Biochemist: Our target is an exo-alpha-sialidase from Corallococcus sp. CA049B, possibly just one domain of it, and the binder is a 71-residue minibinder. Residues are numbered sequentially along each chain.

Target sequence: MALGLGQYILDCYALNVASERETWFYSYSDFPLVRMRPGQPSTVWSSPVHGARAIAVNDTHVLFGGNYDDKPLLQLYRLDYRGHQRLGPVARVVLTDETGRAWQPSWLKGRGPWLHGAEGTRHFRVHLEELLARAGAT

Starting binder sequence: GLEQKPNGSVVLSMRDADGKMGFIIEYASEAEFAQALANMRERIRRAEPPSEDDVRHFRDALRLYRELFGR

Modelled complex:
Amino acid sequence: MALGLGQYILDCYALNVASERETWFYSYSDFPLVRMRPGQPSTVWSSPVHGARAIAVNDTHVLFGGNYDDKPLLQLYRLDYRGHQRLGPVARVVLTDETGRAWQPSWLKGRGPWLHGAEGTRHFRVHLEELLARAGAT
Amino acid sequence: GLEQKPNGSVVLSMRDADGKMGFIIEYASEAEFAQALANMRERIRRAEPPSEDDVRHFRDALRLYRELFGR
């Protein structure tokens, strides 16, 4: 159970405001993934992912976008709500455009289950639940 | 489809319904891949009818799984 989460918000790599009642963040200090809901204890997962620039989330999974060594790489993890609250690795994913080339985004941003990105003037988005269905993760 | 990276590894490649977004997927483990195959099979089973893309993606994934793990 995480307590005192204000310092993590100040030092986060990625912030995802899913709704007025649910905010997630991912912090460089010890790399926690945190879900906050008003009036409820926050949930904290230990993350093996270092340096992600964006997160897309739902109740069962998190998709990390970017990292120190491979900025196009997305990493899909299952949320584990059991005792130790770990992230379960599911898959690594690269998004490609209509020609089959990997998107090389200059920025990524998550809002709830959506991951948005841009490469120059071209924009893309992927919905986490569509990715889960395509990958057979649900 | 199957796609070979420059280092010789094989990954599953598939596209969304309108062809504008593709996904290159490398599963974290045999267990995760096996579960994905089971979920894909169930989606095809319950569809009336399944799309040709869904069937092709499942066949490609099954072929890759067998190549990687020896059935």
């Amino acid at each position: 159970m995480a307590l005192g989460l204000g310092q993590y918000i100040l030092d986060c790599y990625a912030l995802n405001v899913a709704s007025e009642r649910e905010t997630w963040f991912y912090s460089y200090s010890d790399f926690p993934l945190v879900r906050m809901r008003p009036g409820q204890p926050s949930t904290v997962w230990s993350s093996p992912v270092h340096g992600a620039r964006a997160i897309a989330v739902n109740d069962t999974h998190v998709l990390f976008g970017g990292n120190y060594d491979d900025k196009p790489l997305l990493q899909l993890y299952r949320l584990d709500y059991r005792g130790h609250q770990r992230l379960g690795p599911v898959a690594r994913v690269v998004l490609t455009d209509e020609t089959g080339r990997a998107w090389q985004p200059s920025w990524l941003k998550g809002r709830g289950p959506w991951l948005h990105g841009a490469e120059g003037t071209r924009h893309f988005r992927v919905h986490l639940e569509e990715l889960l269905a395509r990958a057979g993760a649900t | 489809g199957l796609e070979q990276k420059p280092n010789g590894s094989v990954v599953l490649s598939m596209r969304d319904a309108d062809g504008k977004m593709g996904f290159i997927i490398e599963y974290a483990s045999e267990a995760e891949f096996a579960q994905a195959l089971a979920n894909m099979r169930e989606r095809i089973r319950r569809a009336e009818p399944p799309s040709e893309d869904d069937v092709r993606h499942f066949r490609d994934a099954l072929r890759l799984y067998r190549e990687l793990f020896g059935r």

How does the starting design sit?

Structural biologist: Structures and outcomes alike are computed here; nothing has been measured. In the model, binder strand 3 runs along the target strand holding R92, V94 and T96, pairing backbone to backbone, while F23 and I25 pack on target residues such as L95 and V93. Binder helix 1 covers the target's G136 through A36, N39 and M40. The target also shows positive charge: binder E26 pairs with R92, and D54 on helix 2 pairs with R134.

Biochemist: Round one is G22→H + I24→W, both on strand 3. What happens?

Structural biologist: It is predicted to bind more weakly, so the start remains the best design so far. G22 had paired with target T96 and I24 with V94; H22 now pairs with V94 and W24 with R92, so the strand has slipped along its partner. W24 packs on R92 and V94 instead of T96, and binder R15 and D54 lose contacts with D97, E98 and R134. The bulk of the new side chains may be what the original alignment cannot accommodate.

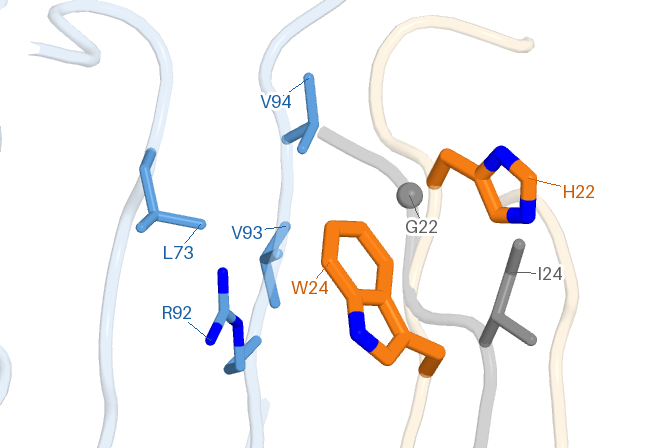
Close-up of G22→H + I24→W, with the old binder laid onto the new pose: old side chains gray, new ones orange, and target residues L73, R92, V93 and V94 blue. The close-ups each come from a single predicted structure, whose polar contacts are dashed; the text follows the consensus of the predictions, so the two can differ.

Biochemist: Next, A17→D in a loop, with F23→Y on strand 3?

Structural biologist: This one is computed to be favorable, and both substitutions carry forward. D17 touches nothing steadily on the target, and neither did A17. F23 packed on target L95, V126 and L131; Y23 keeps L95 and L131 but trades V126 for R134. A ring with a polar hydroxyl plausibly suits that mix of greasy and charged neighbors, though the pair was tested together.

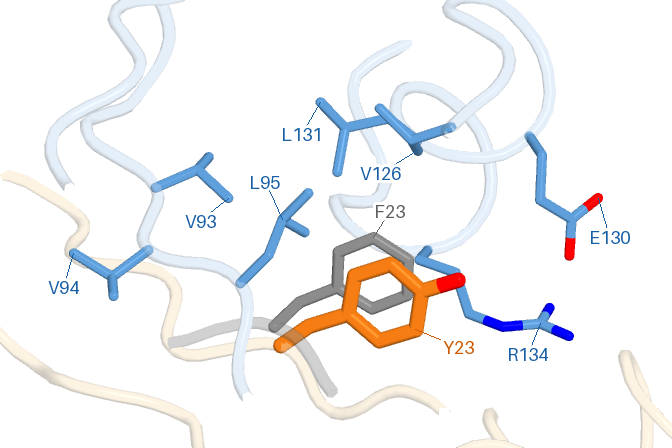
Close-up of F23→Y, with target residues including L95, V126, L131 and R134.

Biochemist: Staying on strand 3, what about G22→E + E26→R?

Structural biologist: A large predicted loss, so neither is kept. E22 pairs with target V94 rather than T96, another slip. E26 had paired through its backbone with target R92, whereas R26 puts a like charge near that arginine. Repulsion there is a likely contributor. Binder D16 also loses its salt bridge with target R134.

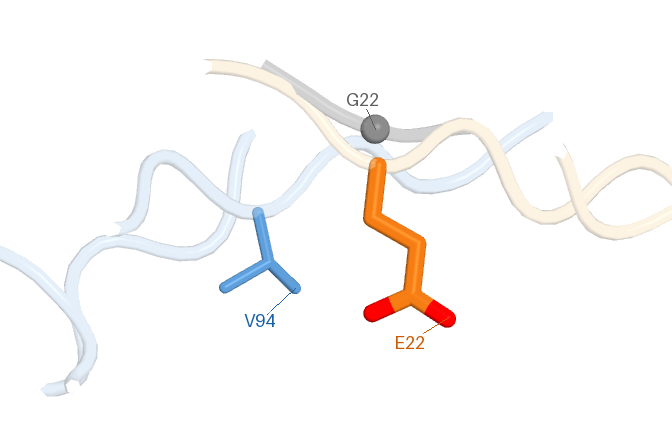
Close-up of G22→E, with the old binder laid onto the new pose and target residue V94 drawn.

Biochemist: Then Y27→K at the end of strand 3, with A36→G on helix 1?

Structural biologist: Binding is predicted to weaken greatly, and the best design so far stands. Y27 had packed on target A135 and hydrogen-bonded to its backbone, while A36 packed on G136. With K27 and G36, the model settles on no trustworthy placement, so no new contacts can be read. Lysine does lack the flat ring that lay against A135, which may matter, but the two changes cannot be separated.

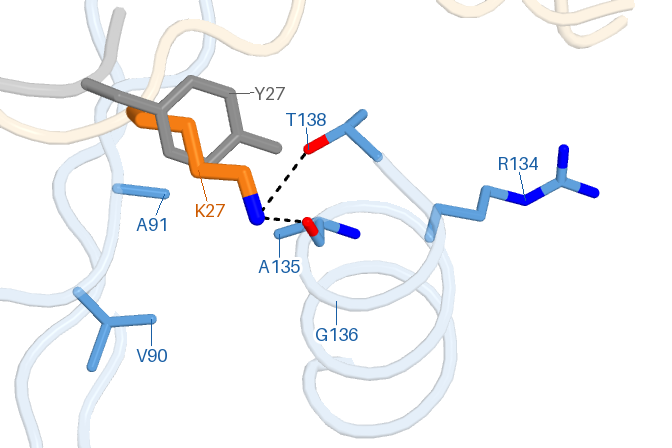
Close-up of Y27→K, with target residues including R134, A135 and G136.

Biochemist: How about G19→S in a loop and M40→F on helix 1?

Structural biologist: Computed to be strongly unfavorable, and set aside. F40 actually touches more than M40 did, reaching target R134 and A135 as well as G136. Elsewhere, though, binder D54 loses its salt bridge with R134 and H57 its hydrogen bond to R134's backbone. Perhaps the bulkier ring disturbs how helix 2 meets that arginine. Position 19 had only slight contact with target E98, and S19 has none that lasts.

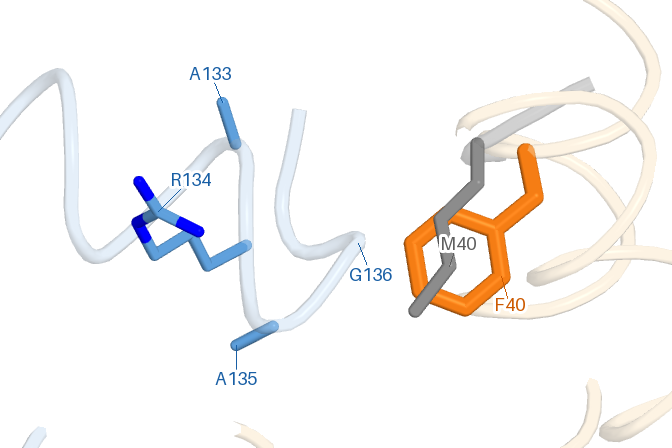
Close-up of M40→F, with target residues A133, R134, A135 and G136.

Biochemist: And R15→M on strand 2 with I24→L on strand 3?

Structural biologist: A predicted loss, so R15 and I24 stay. L24 keeps the backbone pairing with target V94 and the packing on T96, and adds packing on V94. R15 had hydrogen-bonded to T96 and to the backbone of D97; M15 only packs on E98. Methionine's side chain has no group suited to replacing those bonds, a plausible cause, although binder D16 and D54 also lose their salt bridges with R134.

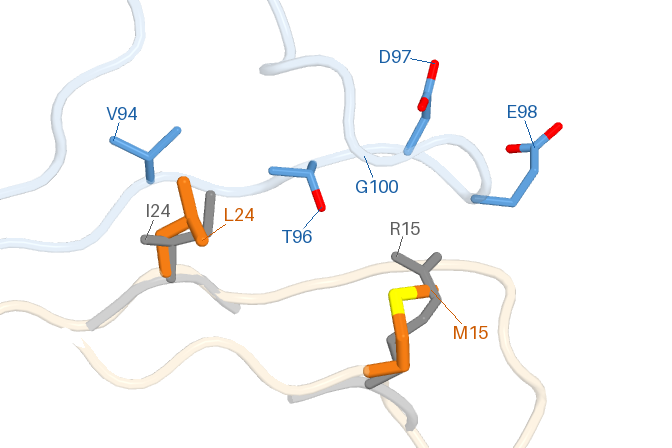
Close-up of R15→M + I24→L, with target residues including V94, T96, D97 and E98.

Biochemist: Now G19→P + Y23→M. Does position 23 need its ring?

Structural biologist: The pair is predicted to bind more weakly and goes no further. M23 still packs on target L95 but lets go of L131 and R134, which suggests a flexible chain covers this patch less well than an aromatic ring. P19 makes no steady contact, and binder R15 loses its hydrogen bond to T96, so the proline could share the blame.

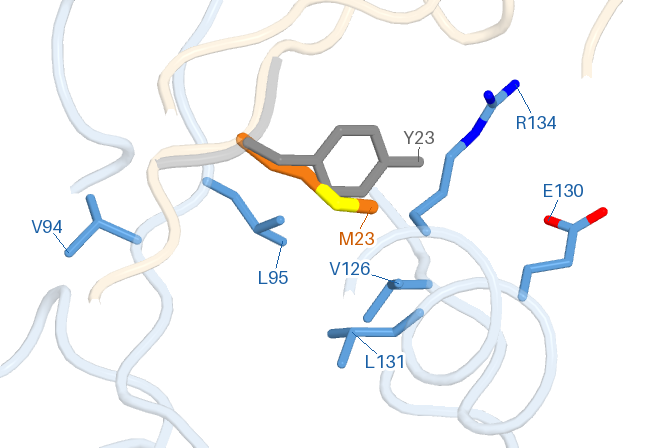
Close-up of Y23→M, with target residues including L95, L131 and R134.

Biochemist: What of two neighbors on strand 3, E26→W + Y27→F?

Structural biologist: That is a large predicted loss, and the whole pose shifts. W26 keeps the backbone pairing with target R92 and even packs on R92 and V94. F27, however, holds nothing steadily, where Y27 had packed on A135 and bonded to its backbone. Phenylalanine has no hydroxyl to make such a bond, which may be part of the story. Binder Y23 and A36 also lose packing on L131 and G136. The best design so far is unchanged.

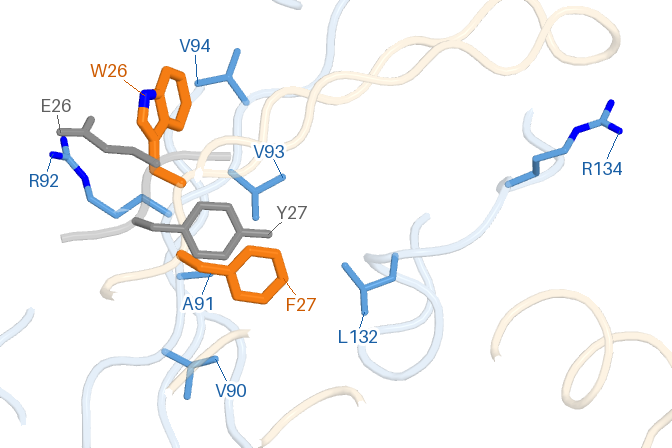
Close-up of E26→W + Y27→F, with target residues including R92, V94 and R134.

Biochemist: Perhaps something smaller: G22→A on strand 3 and D53→M on helix 2?

Structural biologist: Small as it looks, it is computed to be strongly unfavorable. A22 still pairs with target T96, and position 53 grazes R134 before and after. Binder R15 loses its hydrogen bond to T96, yet K20 gains a backbone pairing with E98 and I24 new packing on V94. These contacts don't account for so large a drop. Both substitutions are dropped.

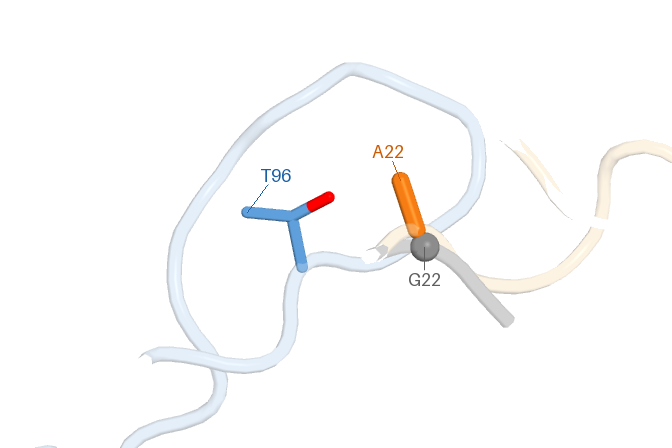
Close-up of G22→A, with target residue T96.

Biochemist: Then I24→A, this time with D53→Y?

Structural biologist: Another predicted loss, leaving the best design so far in place. A24 keeps its backbone pairing with target V94 but no longer packs on T96, probably because its side chain is too short. Y53 gains packing on R134, while binder D54 loses its salt bridge with that same residue and R15 its hydrogen bond to T96.

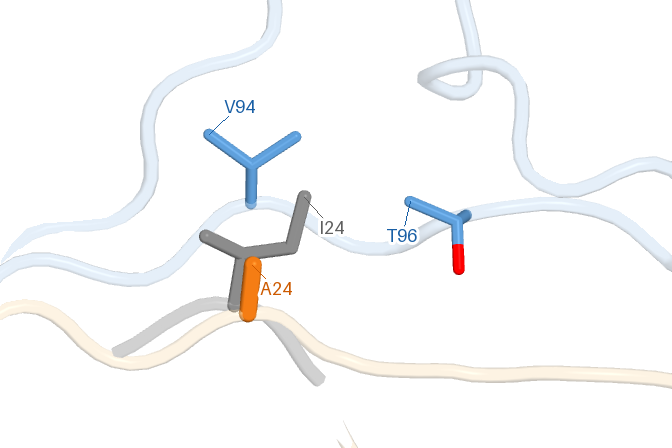
Close-up of I24→A, with target residues V94 and T96.

Biochemist: Would G22→E fare differently with H57→S on helix 2?

Structural biologist: No: the predicted loss is large again. This time E22 stays paired with target T96 and adds a side-chain hydrogen bond to it. H57 had packed on R134 and bonded to its backbone; S57 barely reaches it, as might be expected of a much smaller side chain. Binder R15 also gives up its hydrogen bonds to T96 and D97. Neither substitution is retained.

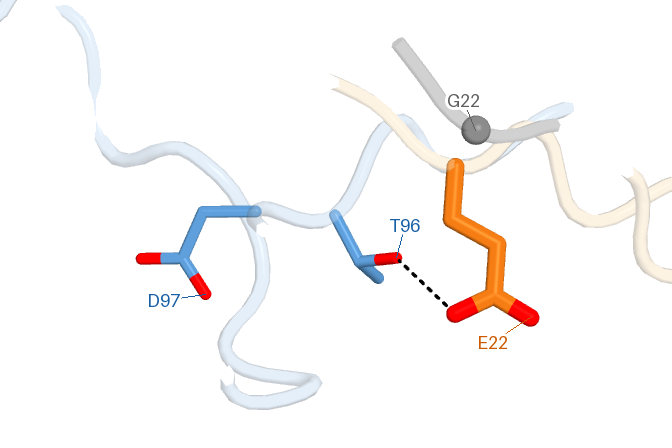
Close-up of G22→E, with target residues T96 and D97.

Biochemist: Next, two tryptophans: Y27→W on strand 3 and H57→W on helix 2?

Structural biologist: A predicted gain, and the best design so far now carries both, alongside D17 and Y23. W27 repeats what Y27 did, packing on target A135 and bonding to its backbone; W57 likewise keeps H57's packing and hydrogen bond at R134. Around them, binder I25 now packs on R134 and D53 forms a salt bridge with it, though R56 brings a like charge close. Larger aromatic surfaces may help, but the round cannot say which tryptophan matters more.

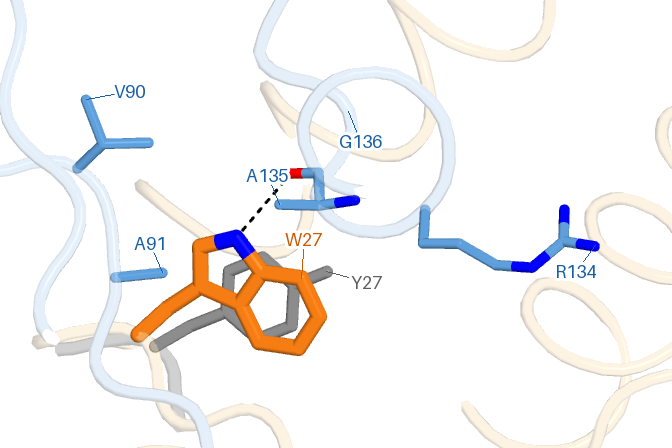
Close-up of Y27→W, with target residues including R134, A135 and G136.

Biochemist: On that new background, what do M21→R in the loop and Y23→W on strand 3 do?

Structural biologist: Computed binding is essentially unchanged, so the pair is not adopted. R21 swaps packing on target L95 for a salt bridge with E130 and a hydrogen bond to the backbone of R125. W23 keeps Y23's contacts with L95, L131 and R134 and adds V93, V126 and E130. Why so many extra contacts bring no predicted benefit isn't clear from the model.

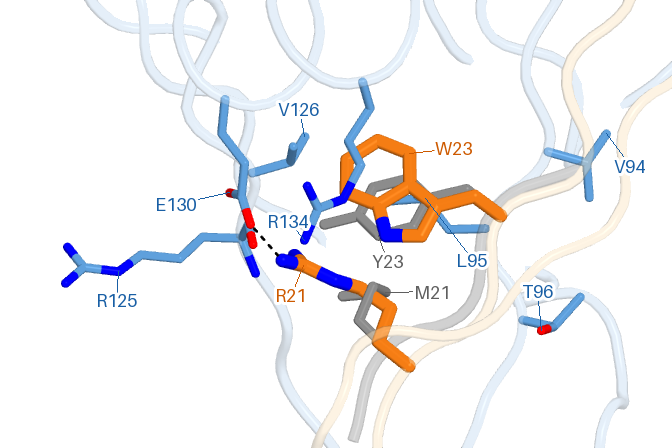
Close-up of M21→R + Y23→W, with target residues including L95, R125, E130 and R134.

Biochemist: And G22→R + I25→V, both on strand 3?

Structural biologist: The prediction is much weaker binding, so G22 and I25 remain. R22 keeps the backbone pairing with target T96 but loses a second backbone hydrogen bond to it. V25 still packs on V93 but not on R134 or A135, consistent with its shorter side chain. Binder R15 loses all its listed contacts with T96, D97 and E98.

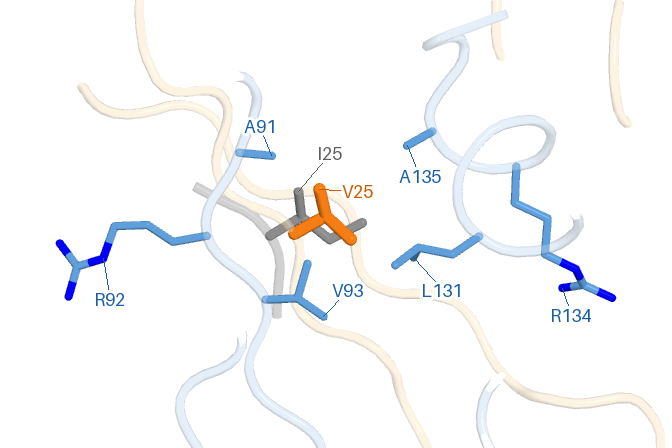
Close-up of I25→V, with target residues including V93, R134 and A135.

Biochemist: Suppose I25→V comes with A36→S on helix 1 instead?

Structural biologist: Still a large predicted loss, and not carried on. V25 holds target V93 and A135 this time but misses R134. S36 only grazes G136, where A36 had packed. Nearby, binder W27 and N39 lose their hydrogen bonds to the backbones of A135 and G136. The added polarity at 36 may suit that close contact poorly, though valine is an equal suspect.

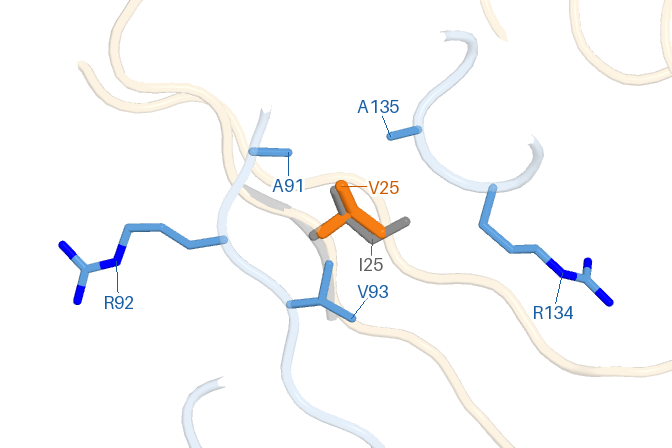
Close-up of I25→V, with target residues including V93, R134 and A135.

Biochemist: What about K20→Q in the loop with A36→G?

Structural biologist: Computed to be strongly unfavorable; the best design so far holds. Q20 brushes target T96, D97 and E98 just as K20 did. G36 loses the packing on G136, as glycine has no side chain to offer, and binder M40 loses its packing there too. D53 and D54 both drop their salt bridges with R134.

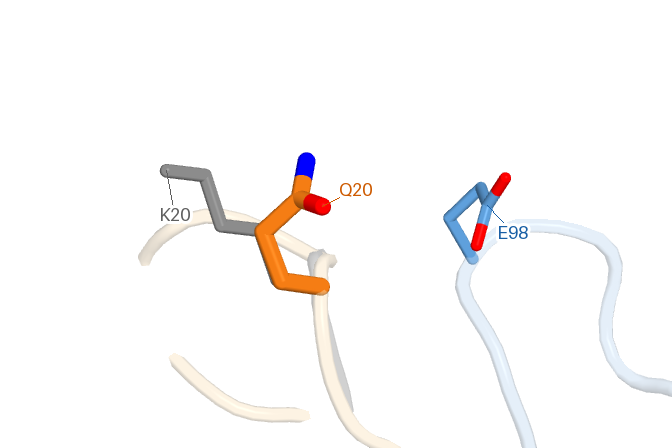
Close-up of K20→Q, with target residue E98.

Biochemist: And A36→G with D53→M?

Structural biologist: Much weaker binding is predicted once more, so both are left out. G36 again only grazes target G136, and binder M40 lets go of it. M53 packs on R134 but, being uncharged, cannot replace D53's salt bridge, a likely cost. D54 loses its salt bridge as well.

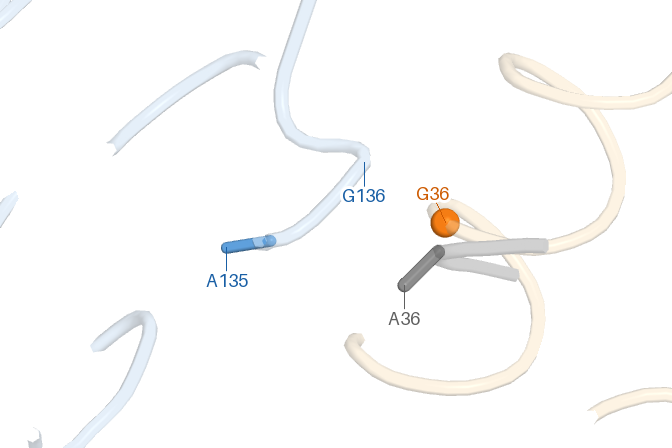
Close-up of A36→G, with target residues A135 and G136.

Biochemist: Then I25→K on strand 3 with N39→Q on helix 1?

Structural biologist: A large predicted loss, and neither is kept. I25 had packed on target V93, R134 and A135, and N39 had packed on G136 and bonded to its backbone. The model gives no reliable placement for K25 or Q39. A positive charge beside R134 is a plausible problem, but Q39 may contribute.

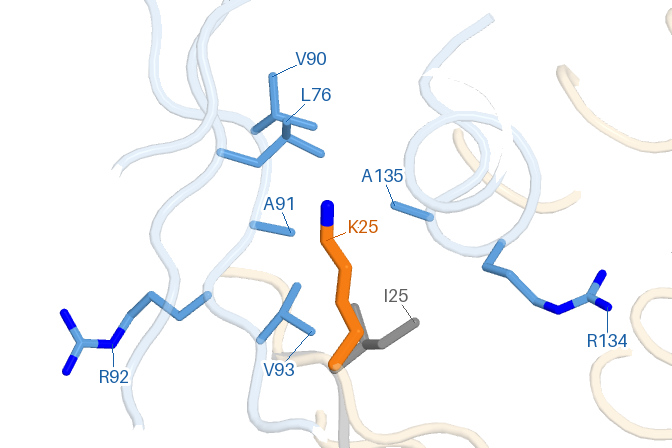
Close-up of I25→K, with the variant laid onto the earlier design's pose and target residues including V93, R134 and A135.

Biochemist: So where does that leave us?

Structural biologist: The overall best is the design from the tryptophan round, carrying A17→D, F23→Y, Y27→W and H57→W. It is predicted to bind far more tightly than the start.

Final binder sequence: GLEQKPNGSVVLSMRDDDGKMGYIIEWASEAEFAQALANMRERIRRAEPPSEDDVRWFRDALRLYRELFGR

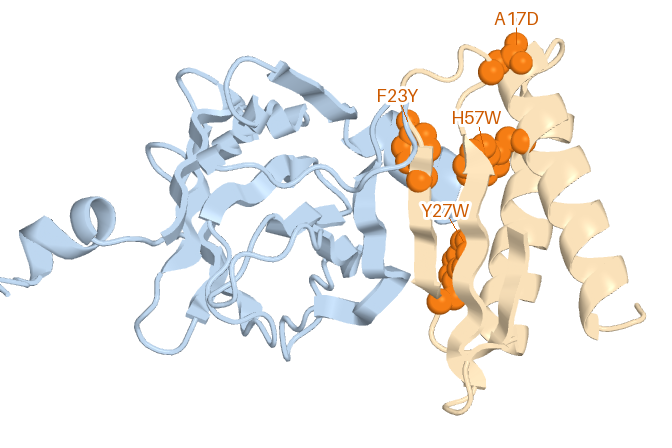
The whole final complex, target pale blue and binder pale orange, with the side chains that differ from the start as orange spheres.

Biochemist: What does this target want from a binder?

Structural biologist: The predictions favor a strand that pairs cleanly with target R92, V94 and T96. Position 22 is best left as glycine: alanine, histidine, glutamate and arginine all came with losses. At 24 and 25, isoleucine is favored over every alternative tried, for packing on T96 and on V93, R134 and A135.

Aromatic rings suit three places. Position 23 does well with tyrosine, and tryptophan looks equivalent; 27 wants a ring that can also hydrogen-bond to A135's backbone, so tyrosine or tryptophan rather than phenylalanine; 57 favors tryptophan over R134, with serine looking too small.

On helix 1, the close contact with G136 favors alanine at 36, asparagine at 39 and methionine at 40. For charge, keep arginine at 15 for T96 and D97, and aspartates at 53 and 54 facing R134. Avoid adding positive charge beside R92 or R134.

Biochemist: How firm is all that?

Structural biologist: Every round changed two residues at once, so blame is often shared. The case is stronger at 22, 24, 25 and 36, where losses recur with different partners, and weaker at 15, 39, 40 and 57, where only one replacement lost, each time in company. And all of it remains prediction until someone measures binding.